Client: My target is the uncharacterized protein MT1330 from Mycobacterium tuberculosis: MFTRRFAASMVGTTLTAATLGLAALGFAGTASASSTDEAFLAQLQADGITPPSAARAIKDAHAVCDALDEGHSAKAVIKAVAKATGLSAKGAKTFAVDAASAYCPQYVTSS

My starting nanobody is: QGQLVESGGGLVQPGGSLRLSCADAGDFISGIPAAWYRQAPGKERELVARIGGRGKTNYADFVKGRFTISRDNAKSTLYLQMNSLKPEDTAMYYCARLSINISNMSDYTYWGQGTRVTVSA

Co-folded model of the target and the binder:
Amino acid sequence: MFTRRFAASMVGTTLTAATLGLAALGFAGTASASSTDEAFLAQLQADGITPPSAARAIKDAHAVCDALDEGHSAKAVIKAVAKATGLSAKGAKTFAVDAASAYCPQYVTSS
Amino acid sequence: QGQLVESGGGLVQPGGSLRLSCADAGDFISGIPAAWYRQAPGKERELVARIGGRGKTNYADFVKGRFTISRDNAKSTLYLQMNSLKPEDTAMYYCARLSINISNMSDYTYWGQGTRVTVSA
């Protein structure tokens, strides 16, 4: 099941190797195809959210964007995420923000 | 203030067509959910058609394929093509758009002033 955040953003040992490559290559994420999905999953990991699978996380992220596109309120979407994932209210908001940042960034940019 | 201005309403015979326009003079509204609502006298405002931020459309059941919502991002304009009009389509028609920010949990609906559609013999 989804689990709470872990402050592993400093798990730089693996990301340190990627950081060393970052200075040379500057890749966003790791690969070409599905690079948005990989960036989203990396952001969830950085925020301490462990989904039951990558496929489930991506499906739920698109559902966040679909609900926002249909005009549901931010509060209603976050509540639905908490119910679907079992995350706390803070975790559900973090998931929804990460999902929107990856797949529908118009809903995280203030005008 | 609201910068949404509807036009294209008028009197039409049953079976006729009208195209409603909603101009957003303020900002380009690409990627923002928008909709047409209507309100007949003495009735509550009801959804007619919705277009999502990514272009997905939804229609009220009473539309039954007669109306088409669309958006021209270059002109910042939302449209409602209404065909096969019936007397029961007589109402004030309003466009609406949403502004949603999930990071700060804010959302607003911006409404136009409406354009009147009258369908009568």

How does it sit, numbering each chain sequentially?

Consultant: All structures and binding effects here are computed, not measured. In the binder's CDR3, I102 nestles among target L68, A74, V77, I78, A96 and V97, while I100 rests against target G71 and Y107. In CDR2, R54 forms salt bridges with target D66 and D69, and K56 with target E70. CDR1 meets the target through G31 and P33.

Client: Is the interaction likely to be reinforced by I100F?

Consultant: No, likely left as is. The larger ring keeps target Y107 and trades target G71 for L68 and A74. Either hydrophobic side chain seems to fit, and the baseline keeps isoleucine.

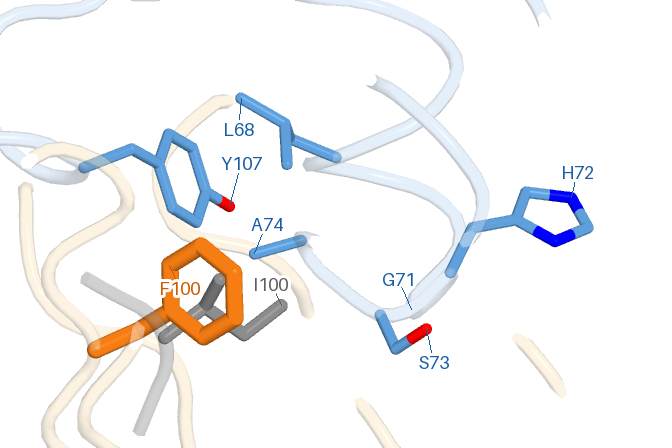
I100F near target L68, G71, A74 and Y107, with the old side chain gray, the new one orange and target residues blue. Each close-up shows one of several predicted models, with close polar atoms joined by dashes; the description keeps to bonds found in a majority of the models.

Client: Where does the N101S variant stand relative to the baseline?

Consultant: Slightly ahead in predicted binding, so it becomes the baseline. In CDR3, asparagine leans on target V108, whereas serine hydrogen-bonds to that residue's backbone and touches target T109. A short hydroxyl-bearing side chain may suit this close approach to the main chain.

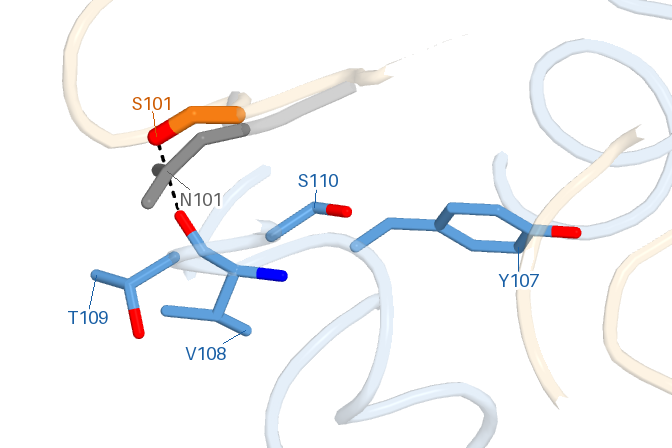
N101S near target V108 and T109.

Client: What's the verdict on R54Q?

Consultant: Unfavourable, with weaker binding predicted. Glutamine preserves a backbone hydrogen bond to target D69 but loses arginine's salt bridge with target D66 and its contact with C65. This acidic patch probably prefers a positive charge, so arginine stays.

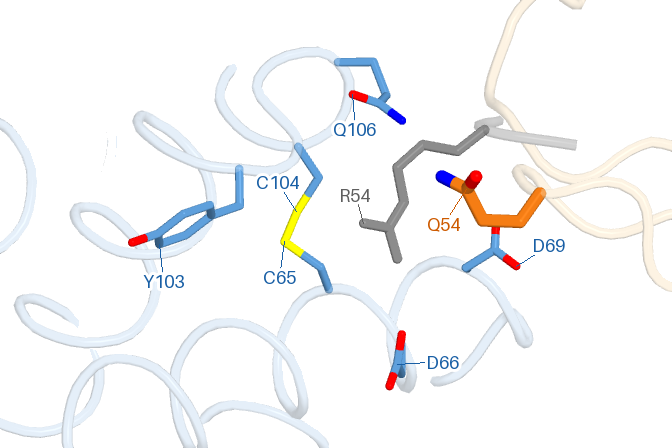
R54Q near target C65, D66 and D69.

Client: Is M105F likely to strengthen the interaction?

Consultant: No, it likely undermines it, so methionine stays. This CDR3 side chain lies against target K75, I78 and K93, and phenylalanine reaches only the first two. A rigid ring may fit there less easily than a flexible chain.

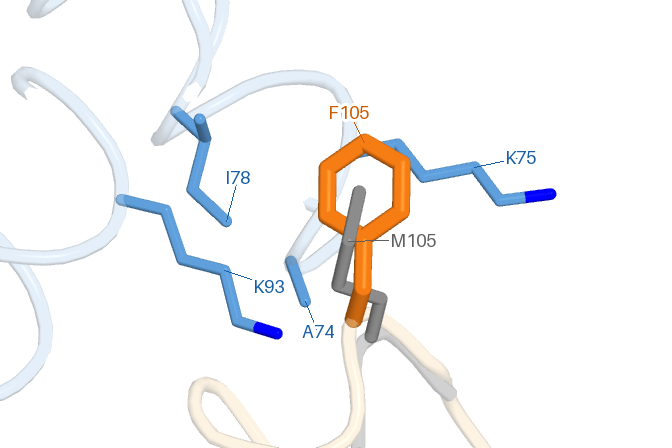
M105F near target K75, I78 and K93.

Client: How does the I32V variant compare with the baseline?

Consultant: It comes out ahead in the predictions and is carried forward. Isoleucine at this CDR1 position has no stable target contact, while valine rests on target Y107. The backbone of binder G31 also gains hydrogen bonds to target Q106 and Y107, though CDR2 loses some of its own. The smaller side chain may let CDR1 settle closer.

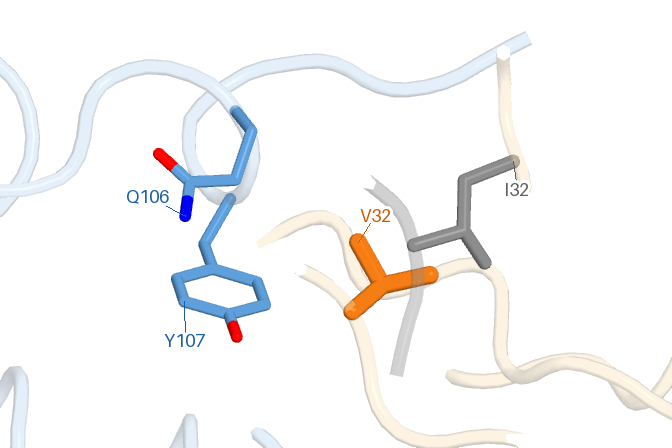
I32V near target Q106 and Y107.

Client: What's the verdict on D107W?

Consultant: Very unfavourable: predicted binding is far weaker, so aspartate stays. In CDR3, it touches target S73 and A74 and hydrogen-bonds to the A74 backbone. Tryptophan keeps S73 but loses A74, bonding to the target's G71 backbone instead. A small carboxylate plausibly suits the exposed backbone at the start of a helix, a role the bulky ring cannot fill.

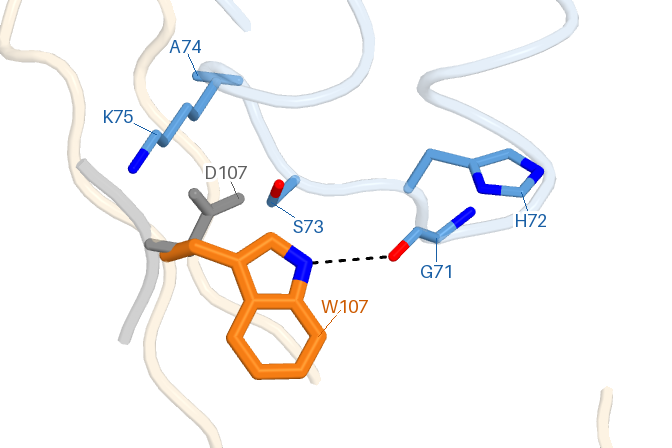
D107W near target G71, S73 and A74.

Client: Is binding likely to be reinforced by G31L?

Consultant: No, likely unchanged, and the baseline keeps glycine. Both residues bond to target Q106 and Y107 through their own backbone, which may be why adding a side chain matters little.

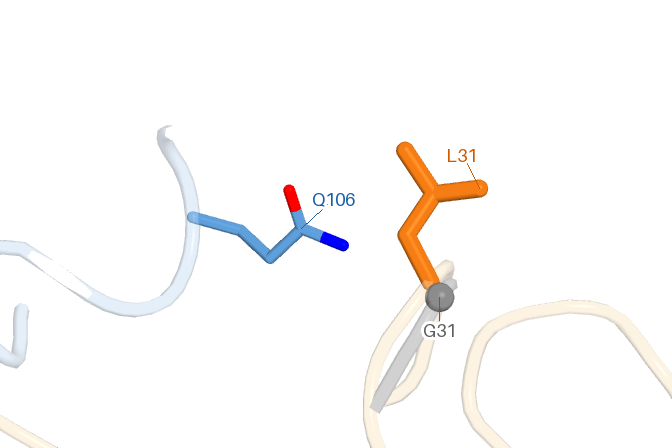
G31L near target Q106.

Client: Where does P33N stand against the baseline?

Consultant: Behind it in modelled binding, so proline stays. Its ring contacts target D69, G71 and Y107. Asparagine keeps D69 and bonds to the target's L68 backbone, but binder G31 loses its hydrogen bonds. Proline may both supply a packing surface and hold CDR1 in shape.

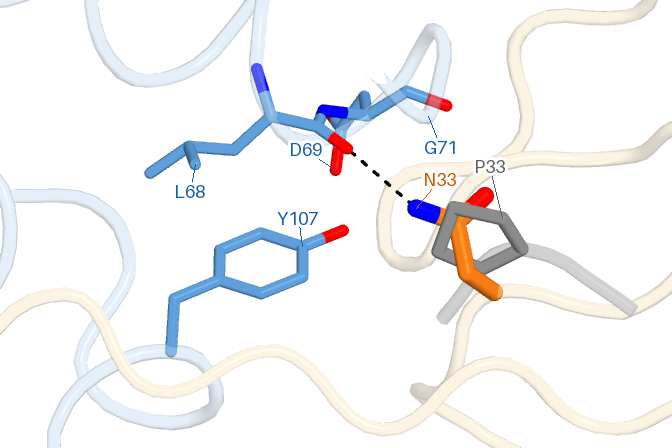
P33N near target L68, D69, G71 and Y107.

Client: What's the verdict on reverting with S101N?

Consultant: Neutral, with predicted binding about the same, so serine stays. Asparagine touches target V108 and moves the hydrogen bond from the target's V108 backbone to that of T109. Serine's earlier slight edge doesn't show in this setting, perhaps because one bond substitutes for the other.

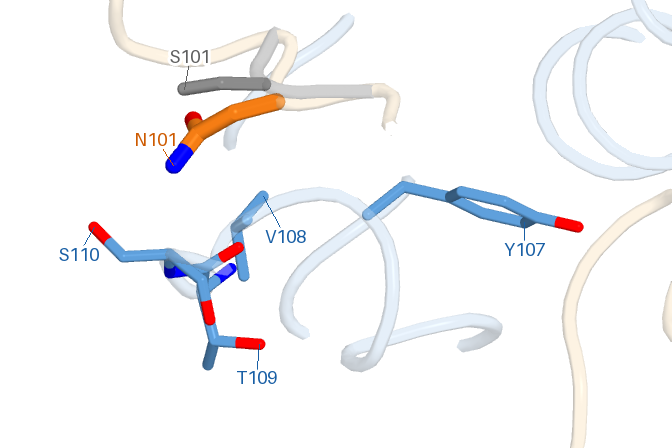
S101N near target V108 and T109.

Client: Is M105D likely to reinforce the interaction?

Consultant: No, it likely leaves it as is, and methionine remains. Aspartate keeps target K75 but gives up I78 and K93. Those contacts therefore look dispensable, unless a negative charge near the lysine compensates. Phenylalanine's problem may be its bulk more than the lost contact.

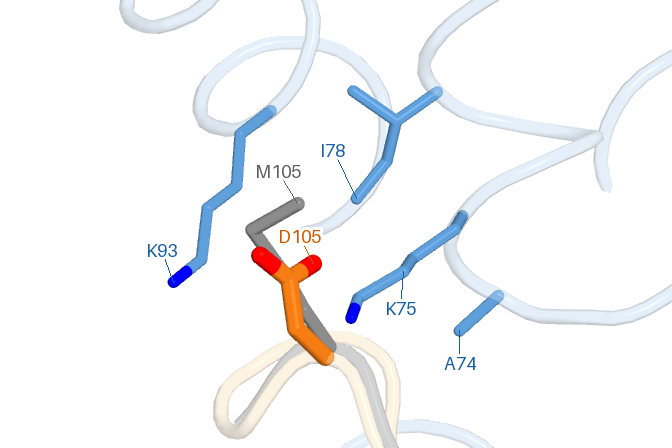
M105D near target K75, I78 and K93.

Client: Where does the S99G variant fall relative to the baseline?

Consultant: Level with it in the predictions, so it isn't adopted. This CDR3 serine only grazes target S110 and S111, and glycine makes no lasting contact. There seems to be little to lose.

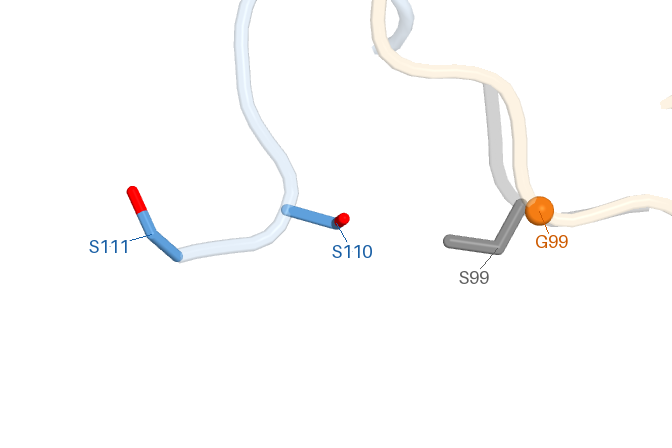
S99G near target S110 and S111.

Client: And the verdict on S99H?

Consultant: Unfavourable, with weaker binding expected, so serine stays. Histidine presses against target S110 and S111 and bonds to the S111 backbone. However, binder G31 loses its hydrogen bonds, and binder P33 loses target G71. Accommodating the ring may pull CDR1 out of place.

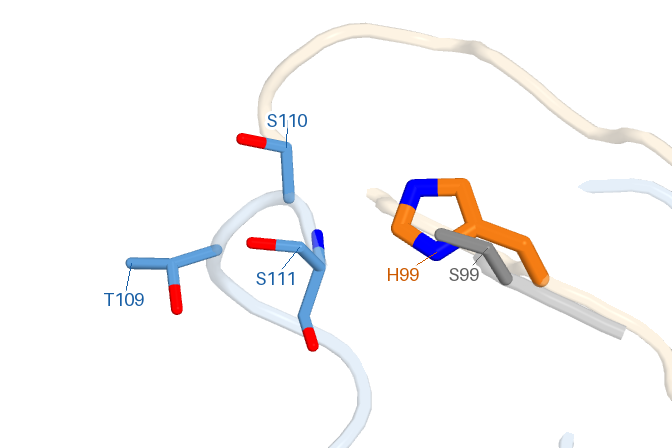
S99H near target S110 and S111.

Client: Is the interaction likely to be strengthened by I100H?

Consultant: No, likely undermined severely, and isoleucine remains. Histidine keeps target Y107, adds contacts with L68 and G71, and bonds to the target backbone at G71 and H72. Meanwhile, binder S101 loses its bond to target V108. Since phenylalanine is tolerated, the trouble is probably polarity more than size: new hydrogen bonds may not repay the cost of taking a polar ring out of water.

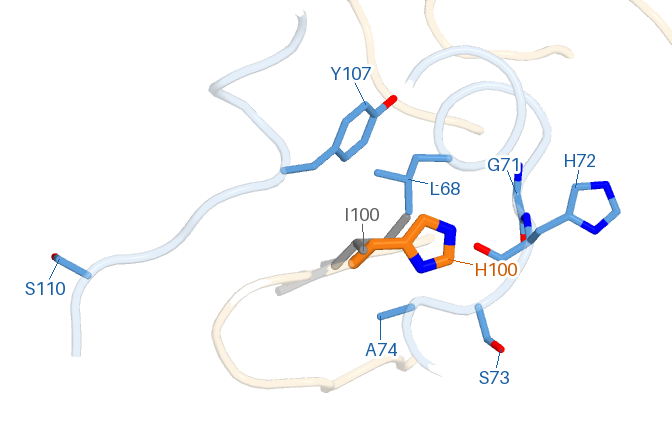
I100H near target L68, G71, H72 and Y107.

Client: How does K56R stand relative to the baseline?

Consultant: Slightly ahead in computed binding, making it the new baseline. Both side chains form a salt bridge with target E70, and binder R50 now forms one too. Arginine's more spread-out charge may help the pair share that glutamate.

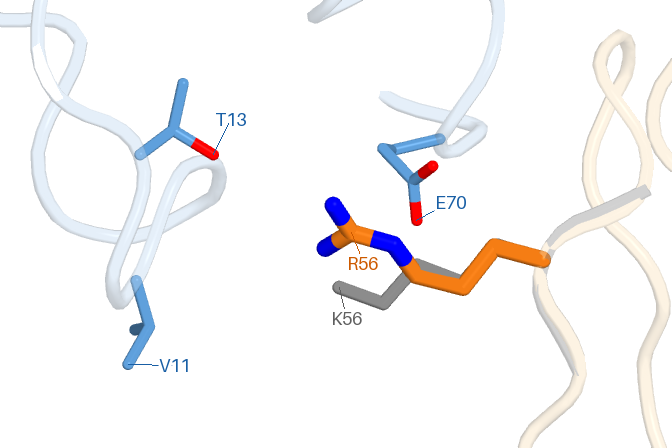
K56R near target V11, T13 and E70, with the old binder laid onto the new pose.

Client: What's the verdict on S101N in this baseline?

Consultant: Unfavourable, with weaker predicted binding, so serine stays. Asparagine again swaps the bond to the target's V108 backbone for one to T109. This time binder G31 loses its bonds to both target Q106 and Y107, and binder P33 loses target G71. The replacement's effect seems to depend on how the other loops sit.

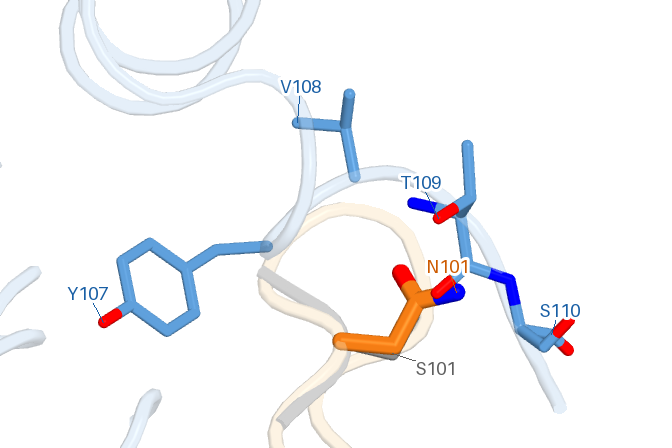
S101N near target V108, T109 and S110.

Client: Is S103L likely to reinforce binding?

Consultant: No, it likely weakens it, and the baseline stands. Leucine preserves this CDR3 position's backbone bonds to target K93 and V108 and adds contacts with target V97 and T109. It lacks serine's hydroxyl, though, which bonds to the V108 backbone. The extra packing apparently doesn't make up for that.

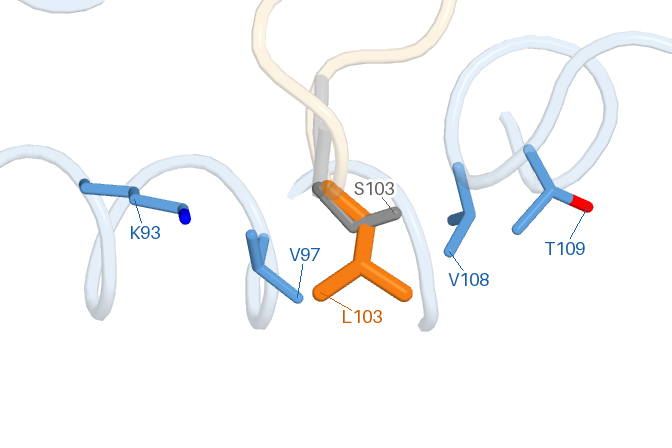
S103L near target K93, V97, V108 and T109.

Client: Where does the N58Y variant stand?

Consultant: Behind the baseline in the predictions, so it is dropped. This CDR2 asparagine just brushes target E70, and tyrosine finds no consistent partner. Binder R50 loses both its salt bridge and its hydrogen bond with E70, suggesting that the ring disturbs a useful neighbour.

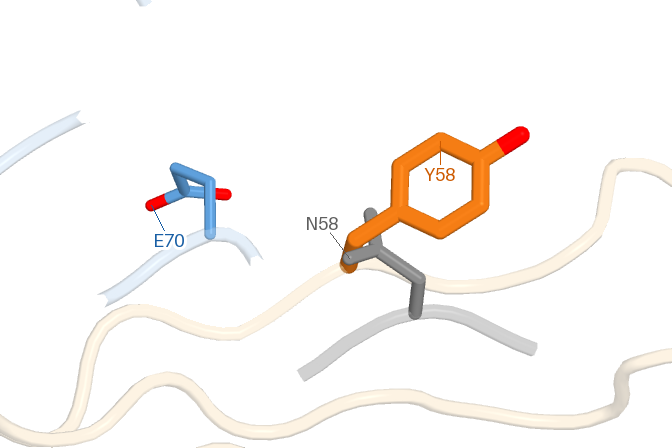
N58Y near target E70.

Client: Which design is best overall?

Consultant: The one carrying I32V/K56R/N101S. It is predicted to bind far better than the starting design, with moderate confidence in the modelled interface. Its sequence is: QGQLVESGGGLVQPGGSLRLSCADAGDFISGVPAAWYRQAPGKERELVARIGGRGRTNYADFVKGRFTISRDNAKSTLYLQMNSLKPEDTAMYYCARLSISISNMSDYTYWGQGTRVTVSA

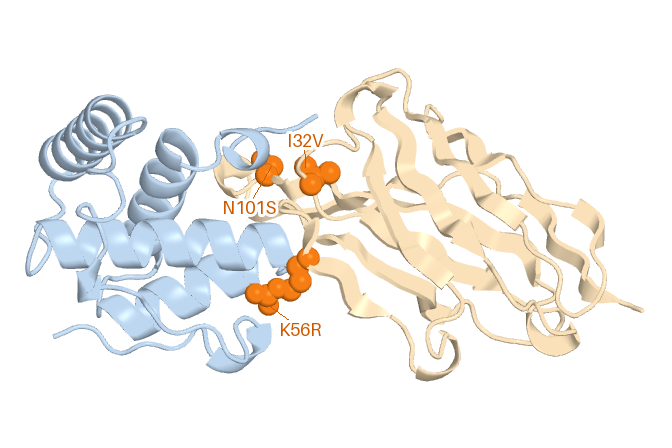
The final complex, with the target pale blue, the binder pale orange and the I32V/K56R/N101S side chains as orange spheres.

Client: What does this target want from a binder?

Consultant: The predictions favour a CDR3 that combines hydrophobic packing with small polar side chains. Binder I102 sits among target A74, V77, I78, A96, V97 and V108, though no variant tests it, and binder position 100 suits isoleucine or phenylalanine. Binder S101 and S103 bond to the target's V108 backbone, and binder D107 to its A74 backbone.

In CDR2, they favour positive charge, with R50, R54 and R56 facing the target's acidic D66, D69 and E70. In CDR1, they favour compact V32 and P33 against target Y107, with the binder's G31 backbone bonding alongside.

Above all, they argue against histidine at binder position 100 and tryptophan at 107. They also disfavour removing the binder's charge at 54 or proline at 33, and the bulkier replacements N58Y, S99H, S103L and M105F. Added contacts don't ensure better predicted binding, particularly when existing hydrogen bonds are lost in exchange.